Student: The nanobody covers a surface of helices and loops, mixing acidic and hydrophobic side chains, on a DUF2247 domain-containing protein from Bacillaceae.

Target: MYFSLEHLKHHKIKVDWKTIYVGIRLDLISYKEISKYAVEYLSNHTECENSLILELAWGAGDPDEDYRKLQMILVELYNDLVEEESSQWDIEKRKWRYGITSHLKEKNKKSPEELLDELCEVYADFGYPEDMEPFIHYMPPSDGYNPLLYSKEENINRLVSFFDEFLQKEKAVVQFEQF

Starting nanobody: EVQLVESGGGLVQAGGSLRLFCAASGFVFEISRMAWLRQAPGKRREWVADIKTEGNARYADSVKDRFTISRDNAKNTVSLQMNSLKPEDTAIYFCARVRPRGGFSGPPTEDDIEYWGQGTQVTVSS

Structure prediction before any mutation:
Amino acid sequence: MYFSLEHLKHHKIKVDWKTIYVGIRLDLISYKEISKYAVEYLSNHTECENSLILELAWGAGDPDEDYRKLQMILVELYNDLVEEESSQWDIEKRKWRYGITSHLKEKNKKSPEELLDELCEVYADFGYPEDMEPFIHYMPPSDGYNPLLYSKEENINRLVSFFDEFLQKEKAVVQFEQF
Amino acid sequence: EVQLVESGGGLVQAGGSLRLFCAASGFVFEISRMAWLRQAPGKRREWVADIKTEGNARYADSVKDRFTISRDNAKNTVSLQMNSLKPEDTAIYFCARVRPRGGFSGPPTEDDIEYWGQGTQVTVSS
């Protein structure tokens, strides 16, 4: 399952160099997305003469070199490396999780079982976050709910409703934090 | 020059423990997914465990709850704590950097590996 900046933009998530950086650090996107964003950035900032951005726009180079250029761009443009323990790191990581889970909802609109299976992959990849547990289908219910008393379809729909609640909460947080 | 140097292998009795270490150099470790794979005599190399940049780990079913992968980004090291060892764990264990492609993927195969260590032998006797 592969992601791109288009998955964020489709869900009206703001993308900047900090977003790219965190996406690369989390191994969520291809290094080709750095070059793609550099081209887009230059198209919207025609006065830009930054040599690092110009070099990235020439095309994907060595991943390690492109990563180092990305770090330097963060310092030059924002005076901030976006450290793992910072609030900005958490903001960008939440943007990625929201964009990915929103994409999965649309992709699997007619297949709630596939949706729940793919959400388990997001859960694992993001480090088993507690706020995703209510809709992870291999987790035991925490509220005394007995799945044996309901149909398979009823059990799936319950989990999807918890996921929809999660998405609504995430949307509100992401919309607030990116402005 | 990329280098992945494994250590900590050896001979151990069934039920025993070993800790493998991998020292990495020549690439940016903090963006690298790292893995342990193993090759038993007469068999293909198989995935054992991998660890993402934030430390999120995955395990093959055959080693789950017995093995623990960890990383130290400050020291550029990956380790594999192996407990409750069985004779079927006998293999050459390889440290590996997974090719950076982004996204969610299944367990890495040999074709997914960009750099390999030389391997360290683990032998579990009954």

Tutor: Every structure here is a computed model, and every outcome a prediction drawn from it. Numbering is sequential along each chain, not by an antibody scheme. Mutations are always in the binder, and each design is compared with the parent, the best so far.

Student: Asn56 in CDR2 hydrogen-bonds to the backbone of target Asp125. What does Asn56→Thr do?

Tutor: Predicted binding is much weaker. No reliable pose emerges, so contacts cannot explain why.

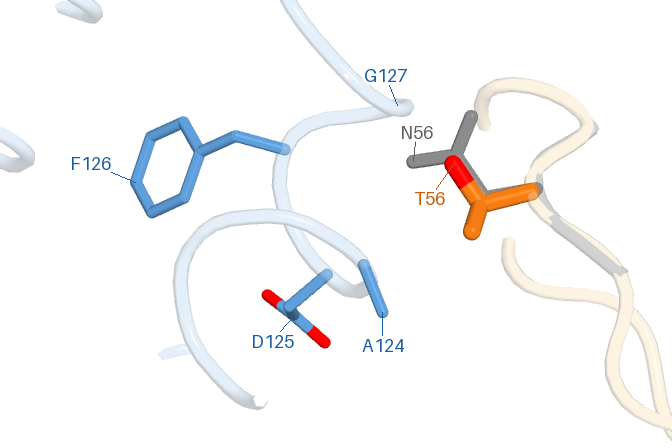
Asn56→Thr overlaid on the parent's pose near target Ala124 and Asp125, with the old side chain gray, the new orange and the target blue. These views use one predicted model apiece and draw its polar contacts as dashes; the discussion ignores those that don't recur across predictions.

Student: What about Thr53→Glu with Gly102→His? Thr53 in CDR2 hydrogen-bonds to target Arg25's backbone, and the backbone of Gly102 in CDR3 to target Asp27.

Tutor: The pair is expected to hurt badly, and the binder's placement becomes uncertain. Either site may lack room for a larger residue.

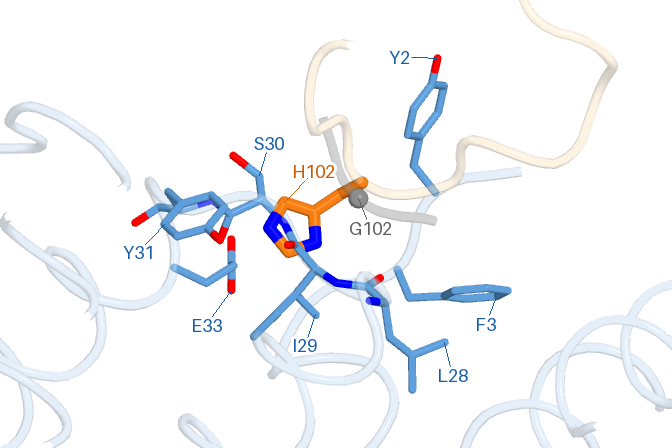
Gly102→His overlaid on the parent's pose near target Leu28, Ile29 and Ser30.

Student: And Gly102→Leu with Glu30→Tyr? Glu30 in CDR1 lies against target Tyr67 and hydrogen-bonds to it.

Tutor: This design is far less likely to bind, by the model, and has no dependable pose. Perhaps the loop needs glycine at 102, but neither design isolates that change.

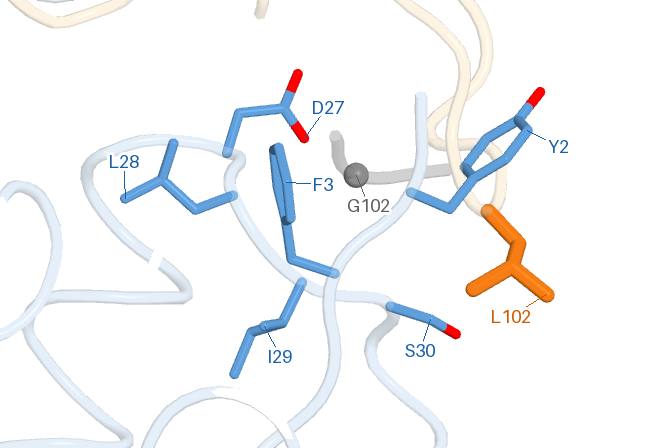
Gly102→Leu overlaid on the parent's pose near target Asp27 and Leu28.

Student: Glu54 in CDR2 touches target Leu26 and Trp89, hydrogen-bonds to that tryptophan and forms a salt bridge with target Lys93. How does Glu54→Met fare?

Tutor: It is predicted to boost binding, and this becomes the parent. Methionine gives up both polar bonds but rests against target Leu26, Glu84 and Trp89, while binder Asn56 gains contacts with target Ala124 and Asp125. A flexible nonpolar chain probably suits the leucine and tryptophan better than a charge does.

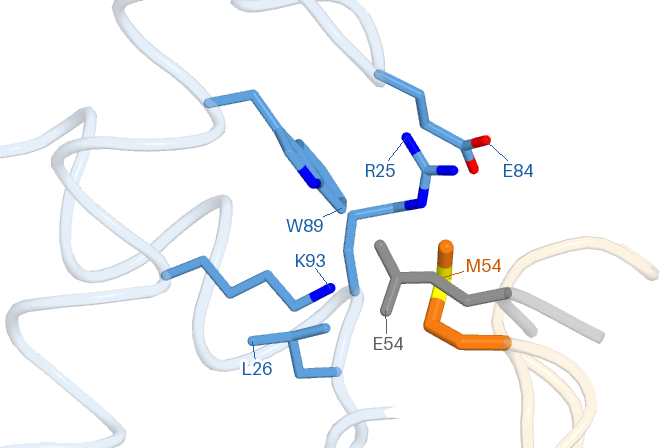
Glu54→Met beside target Leu26, Glu84, Trp89 and Lys93.

Student: What about Arg33→Gln, Lys52→Arg and Asn56→Thr together? Arg33 in CDR1 grazes target Asp27. Lys52 in CDR2 touches that aspartate and salt-bridges to target Asp125, and Asn56 bonds to the target backbone at Ala124 and Asp125.

Tutor: The combination is computed to be favorable, and all three carry forward. Arg52 forms salt bridges with both aspartates and hydrogen bonds to the target backbone at Leu26 and Asp27. Thr56 keeps the Ala124 bond, and Gln33 stays marginal. Arginine's broad charged group plausibly drives the gain, though no design isolates it. Thr56 was unfavorable alone, so its effect seems to depend on its neighbors.

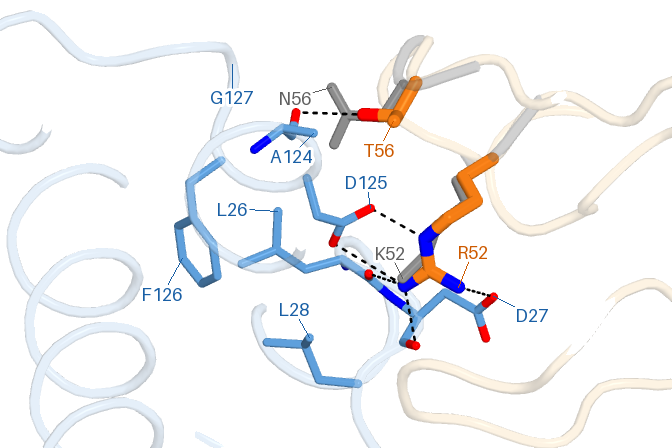
Lys52→Arg and Asn56→Thr near target Leu26, Asp27, Ala124 and Asp125.

Student: Neither Gly106 nor Glu114, both in CDR3, makes lasting contact with the target. What of Gly106→Pro with Glu114→Gln?

Tutor: They are expected to help, and both join the parent. Neither new residue engages the target consistently, so contacts don't explain it. Proline might stiffen the loop, or losing a negative charge might suit this acidic target.

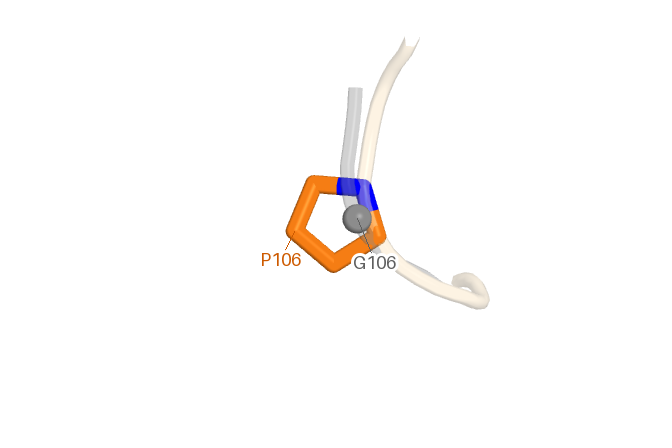
Gly106→Pro, with no target residue close enough to draw.

Student: Phe104 in CDR3 nestles among target Met1, Phe3, Leu28, Glu121, Val122 and Asp125, with a backbone bond to Met1. Binder Ser105 brushes target Tyr2. What do Phe104→Tyr and Ser105→Thr do?

Tutor: They are predicted to diminish binding. Tyr104 touches only target Met1, without the backbone bond, and Thr105 remains peripheral. The added hydroxyl may fit poorly in this largely nonpolar pocket, though threonine could contribute.

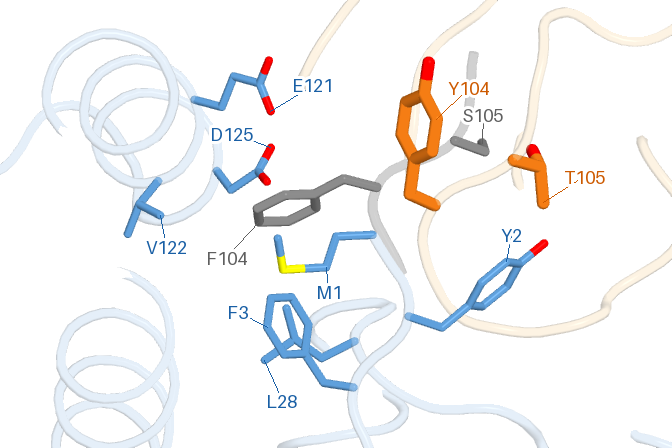
Phe104→Tyr and Ser105→Thr near target Met1, Tyr2, Phe3 and Leu28.

Student: And Arg52→Asn with Gly103→Leu? Arg52 holds the two target aspartates, and Gly103 in CDR3 bonds backbone to backbone with target Asp27 and Leu28.

Tutor: Predicted binding is far weaker. Asn52 loses both salt bridges and scarcely reaches target Asp125. Leu103 trades its backbone partners for target Met1 and leans on target Phe3, Leu28 and Asp125. Lost charge pairing and a shifted loop could both matter.

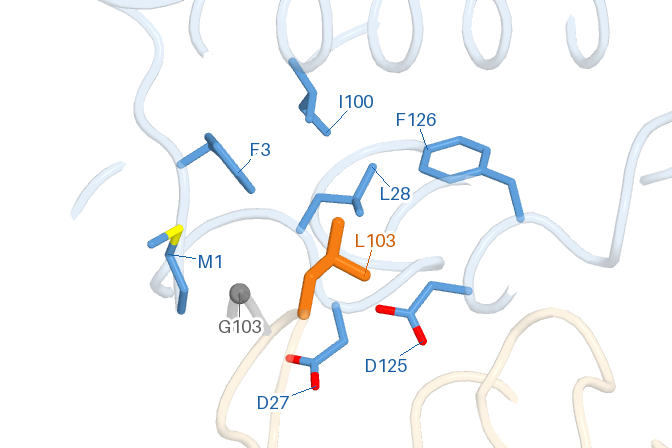
Gly103→Leu among target Met1, Phe3, Asp27 and Leu28.

Student: Does Glu30→Asp matter, where glutamate hydrogen-bonds to target Tyr67?

Tutor: It is computed to be unfavorable. Aspartate only skims target Arg25 and Tyr67, and the hydrogen bond disappears. The charge is the same, but a chain one carbon shorter apparently lacks the reach.

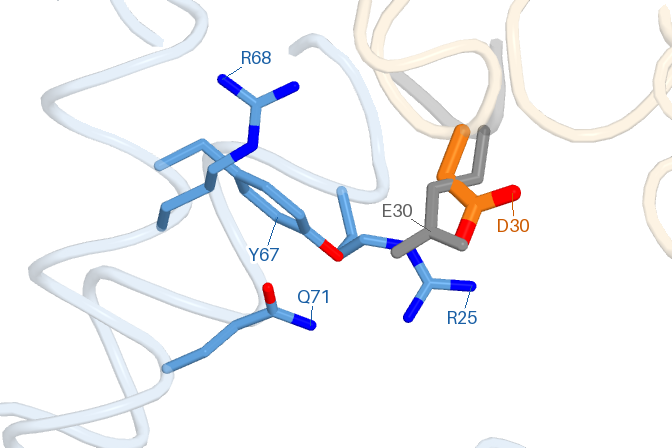
Glu30→Asp near target Arg25 and Tyr67.

Student: What about Ser105→Asn, at that glancing contact with target Tyr2?

Tutor: It is expected to hurt. Asparagine's own contact is just as faint, but binder Phe104 loses its packing against target Met1, and binder Arg52 its bond to target Leu26. The effect may be indirect, through loop shape.

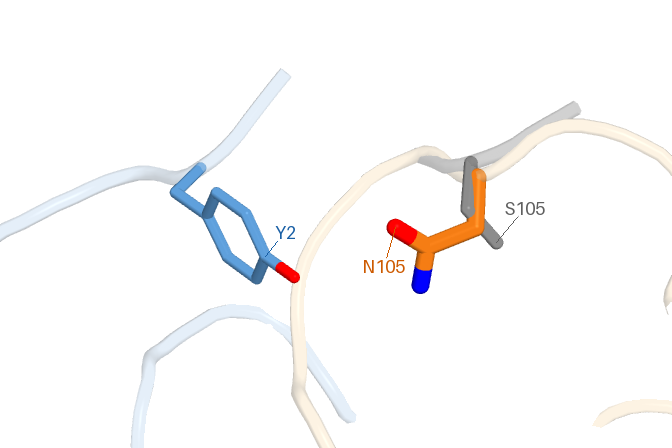
Ser105→Asn beside target Tyr2.

Student: Met54 lies against target Leu26, Glu84 and Trp89. How does Met54→Leu compare?

Tutor: By the model, this design is less likely to bind. Leucine keeps target Leu26 and Trp89 but misses Glu84, suggesting that methionine's length and flexibility matter alongside its nonpolar character.

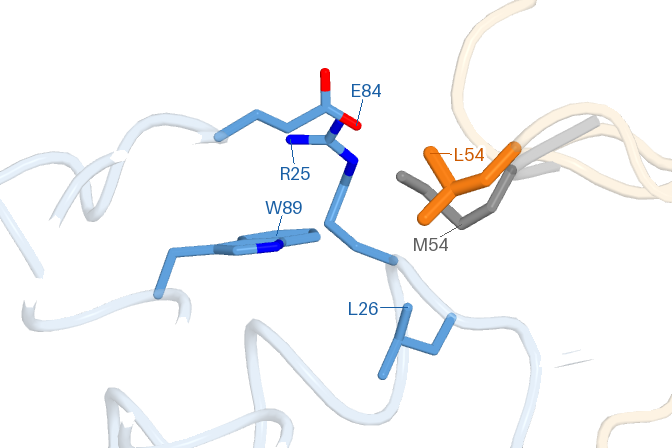
Met54→Leu near target Leu26, Glu84 and Trp89.

Student: Ile31 in CDR1 sits against target Tyr31 and Tyr67. What happens with Ile31→Asn?

Tutor: It is predicted to diminish binding sharply. Asparagine hydrogen-bonds to target Tyr31 and still touches Tyr67, while binder Arg52 and Thr56 lose some contacts. A polar bond seems a poor substitute for hydrocarbon against two aromatic rings.

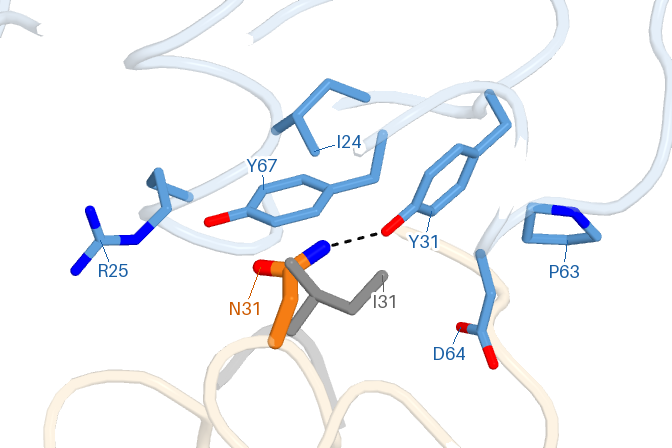
Ile31→Asn beside target Tyr31 and Tyr67.

Student: And Ile31→Tyr with Arg52→Trp, replacing the partners of those target tyrosines and the two aspartates?

Tutor: That is computed to be strongly unfavorable, with no trustworthy pose. Large rings may crowd the interface, and tryptophan cannot form salt bridges, but the two effects can't be separated.

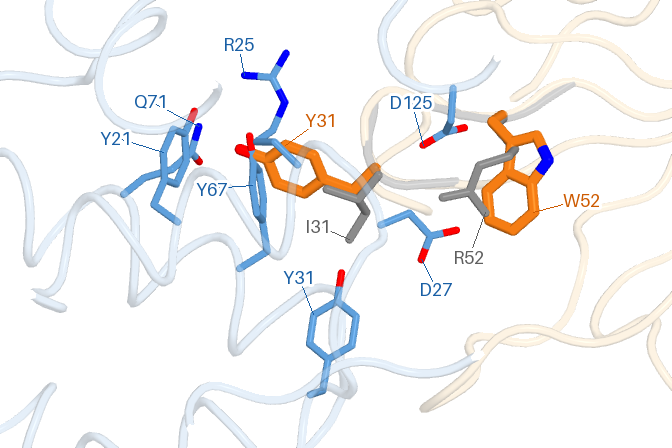
Ile31→Tyr and Arg52→Trp overlaid on the parent's pose near target Asp27, Tyr31, Tyr67 and Asp125.

Student: What about Val28→His, Met54→Tyr and Arg101→Trp? Val28 in CDR1 touches target Asp64, Tyr67 and Arg68, with a backbone bond to Asp64. Met54 covers the patch around target Trp89, and Arg101 in CDR3 lightly meets target Ile29 and Ser30.

Tutor: Together they are expected to hurt greatly. The model finds no convincing arrangement. Added bulk is a possible cause, but no single mutation can be blamed.

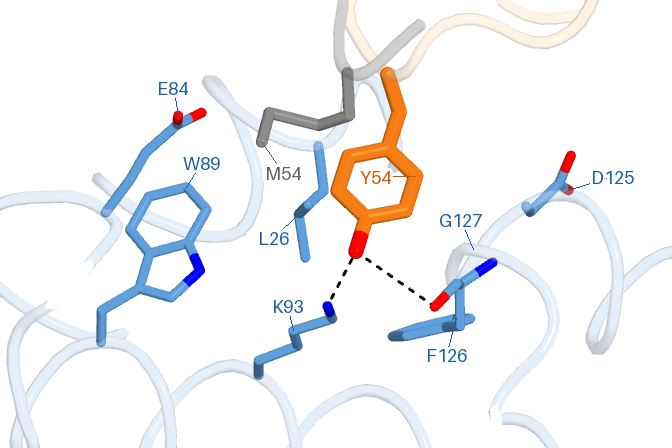
Met54→Tyr overlaid on the parent's pose near target Leu26, Glu84 and Trp89.

Student: What does Phe104→Ser do, in the pocket lined by target Phe3, Leu28 and Val122?

Tutor: Predicted binding is weaker. Serine keeps the backbone bond to target Met1 and adds another hydrogen bond there, but loses the rest of the pocket. Together with the tyrosine design, this suggests the site prefers a large, wholly nonpolar side chain.

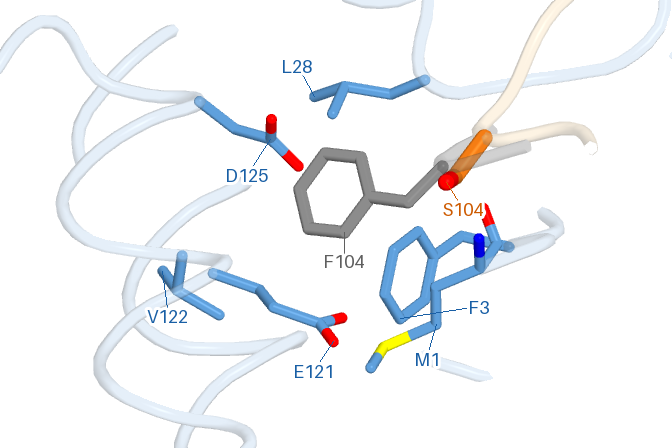
Phe104→Ser among target Met1, Phe3, Leu28 and Val122.

Student: Which design comes out best overall?

Tutor: The one carrying Arg33→Gln, Lys52→Arg, Glu54→Met, Asn56→Thr, Gly106→Pro and Glu114→Gln. Its interface is modeled with confidence, and its predicted binding is far stronger than the starting nanobody's.

Final nanobody: EVQLVESGGGLVQAGGSLRLFCAASGFVFEISQMAWLRQAPGKRREWVADIRTMGTARYADSVKDRFTISRDNAKNTVSLQMNSLKPEDTAIYFCARVRPRGGFSPPPTEDDIQYWGQGTQVTVSS

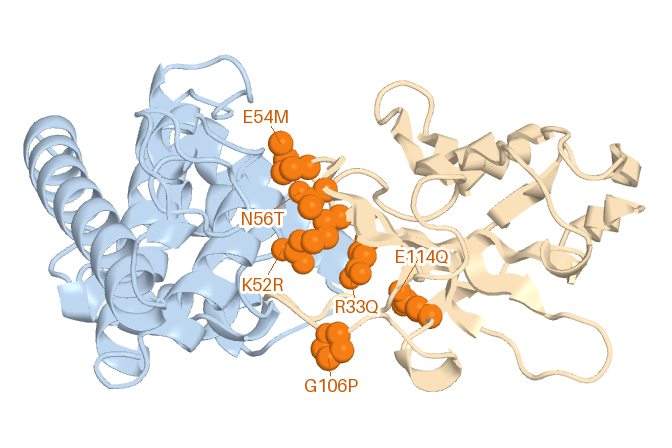
The whole final complex, with the target pale blue, the binder pale orange and side chains that differ from the start as orange spheres.

Student: So what does this target want from a binder?

Tutor: The predictions favor nonpolar side chains at three sites: Phe104 in the pocket around target Phe3 and Leu28, Ile31 against target Tyr31 and Tyr67, and flexible Met54 on target Leu26 and Trp89. They also favor long charged side chains, with Arg52 spanning target Asp27 and Asp125, and Glu30 reaching target Tyr67.

The best design keeps binder Val28 and Arg97 at target Asp64, Thr53 and Thr56 bonded to the target backbone, and Gly102 and Gly103 against target Asp27. Binder Pro106 and Gln114 are favored as a pair despite making no stable contact.

The predictions argue against shortening binder positions 30 or 54, putting polar groups at 31 or 104, and enlarging Ser105. On the evidence of combined mutations only, they also discourage removing the charge at 52 or adding bulk at 102 and 103.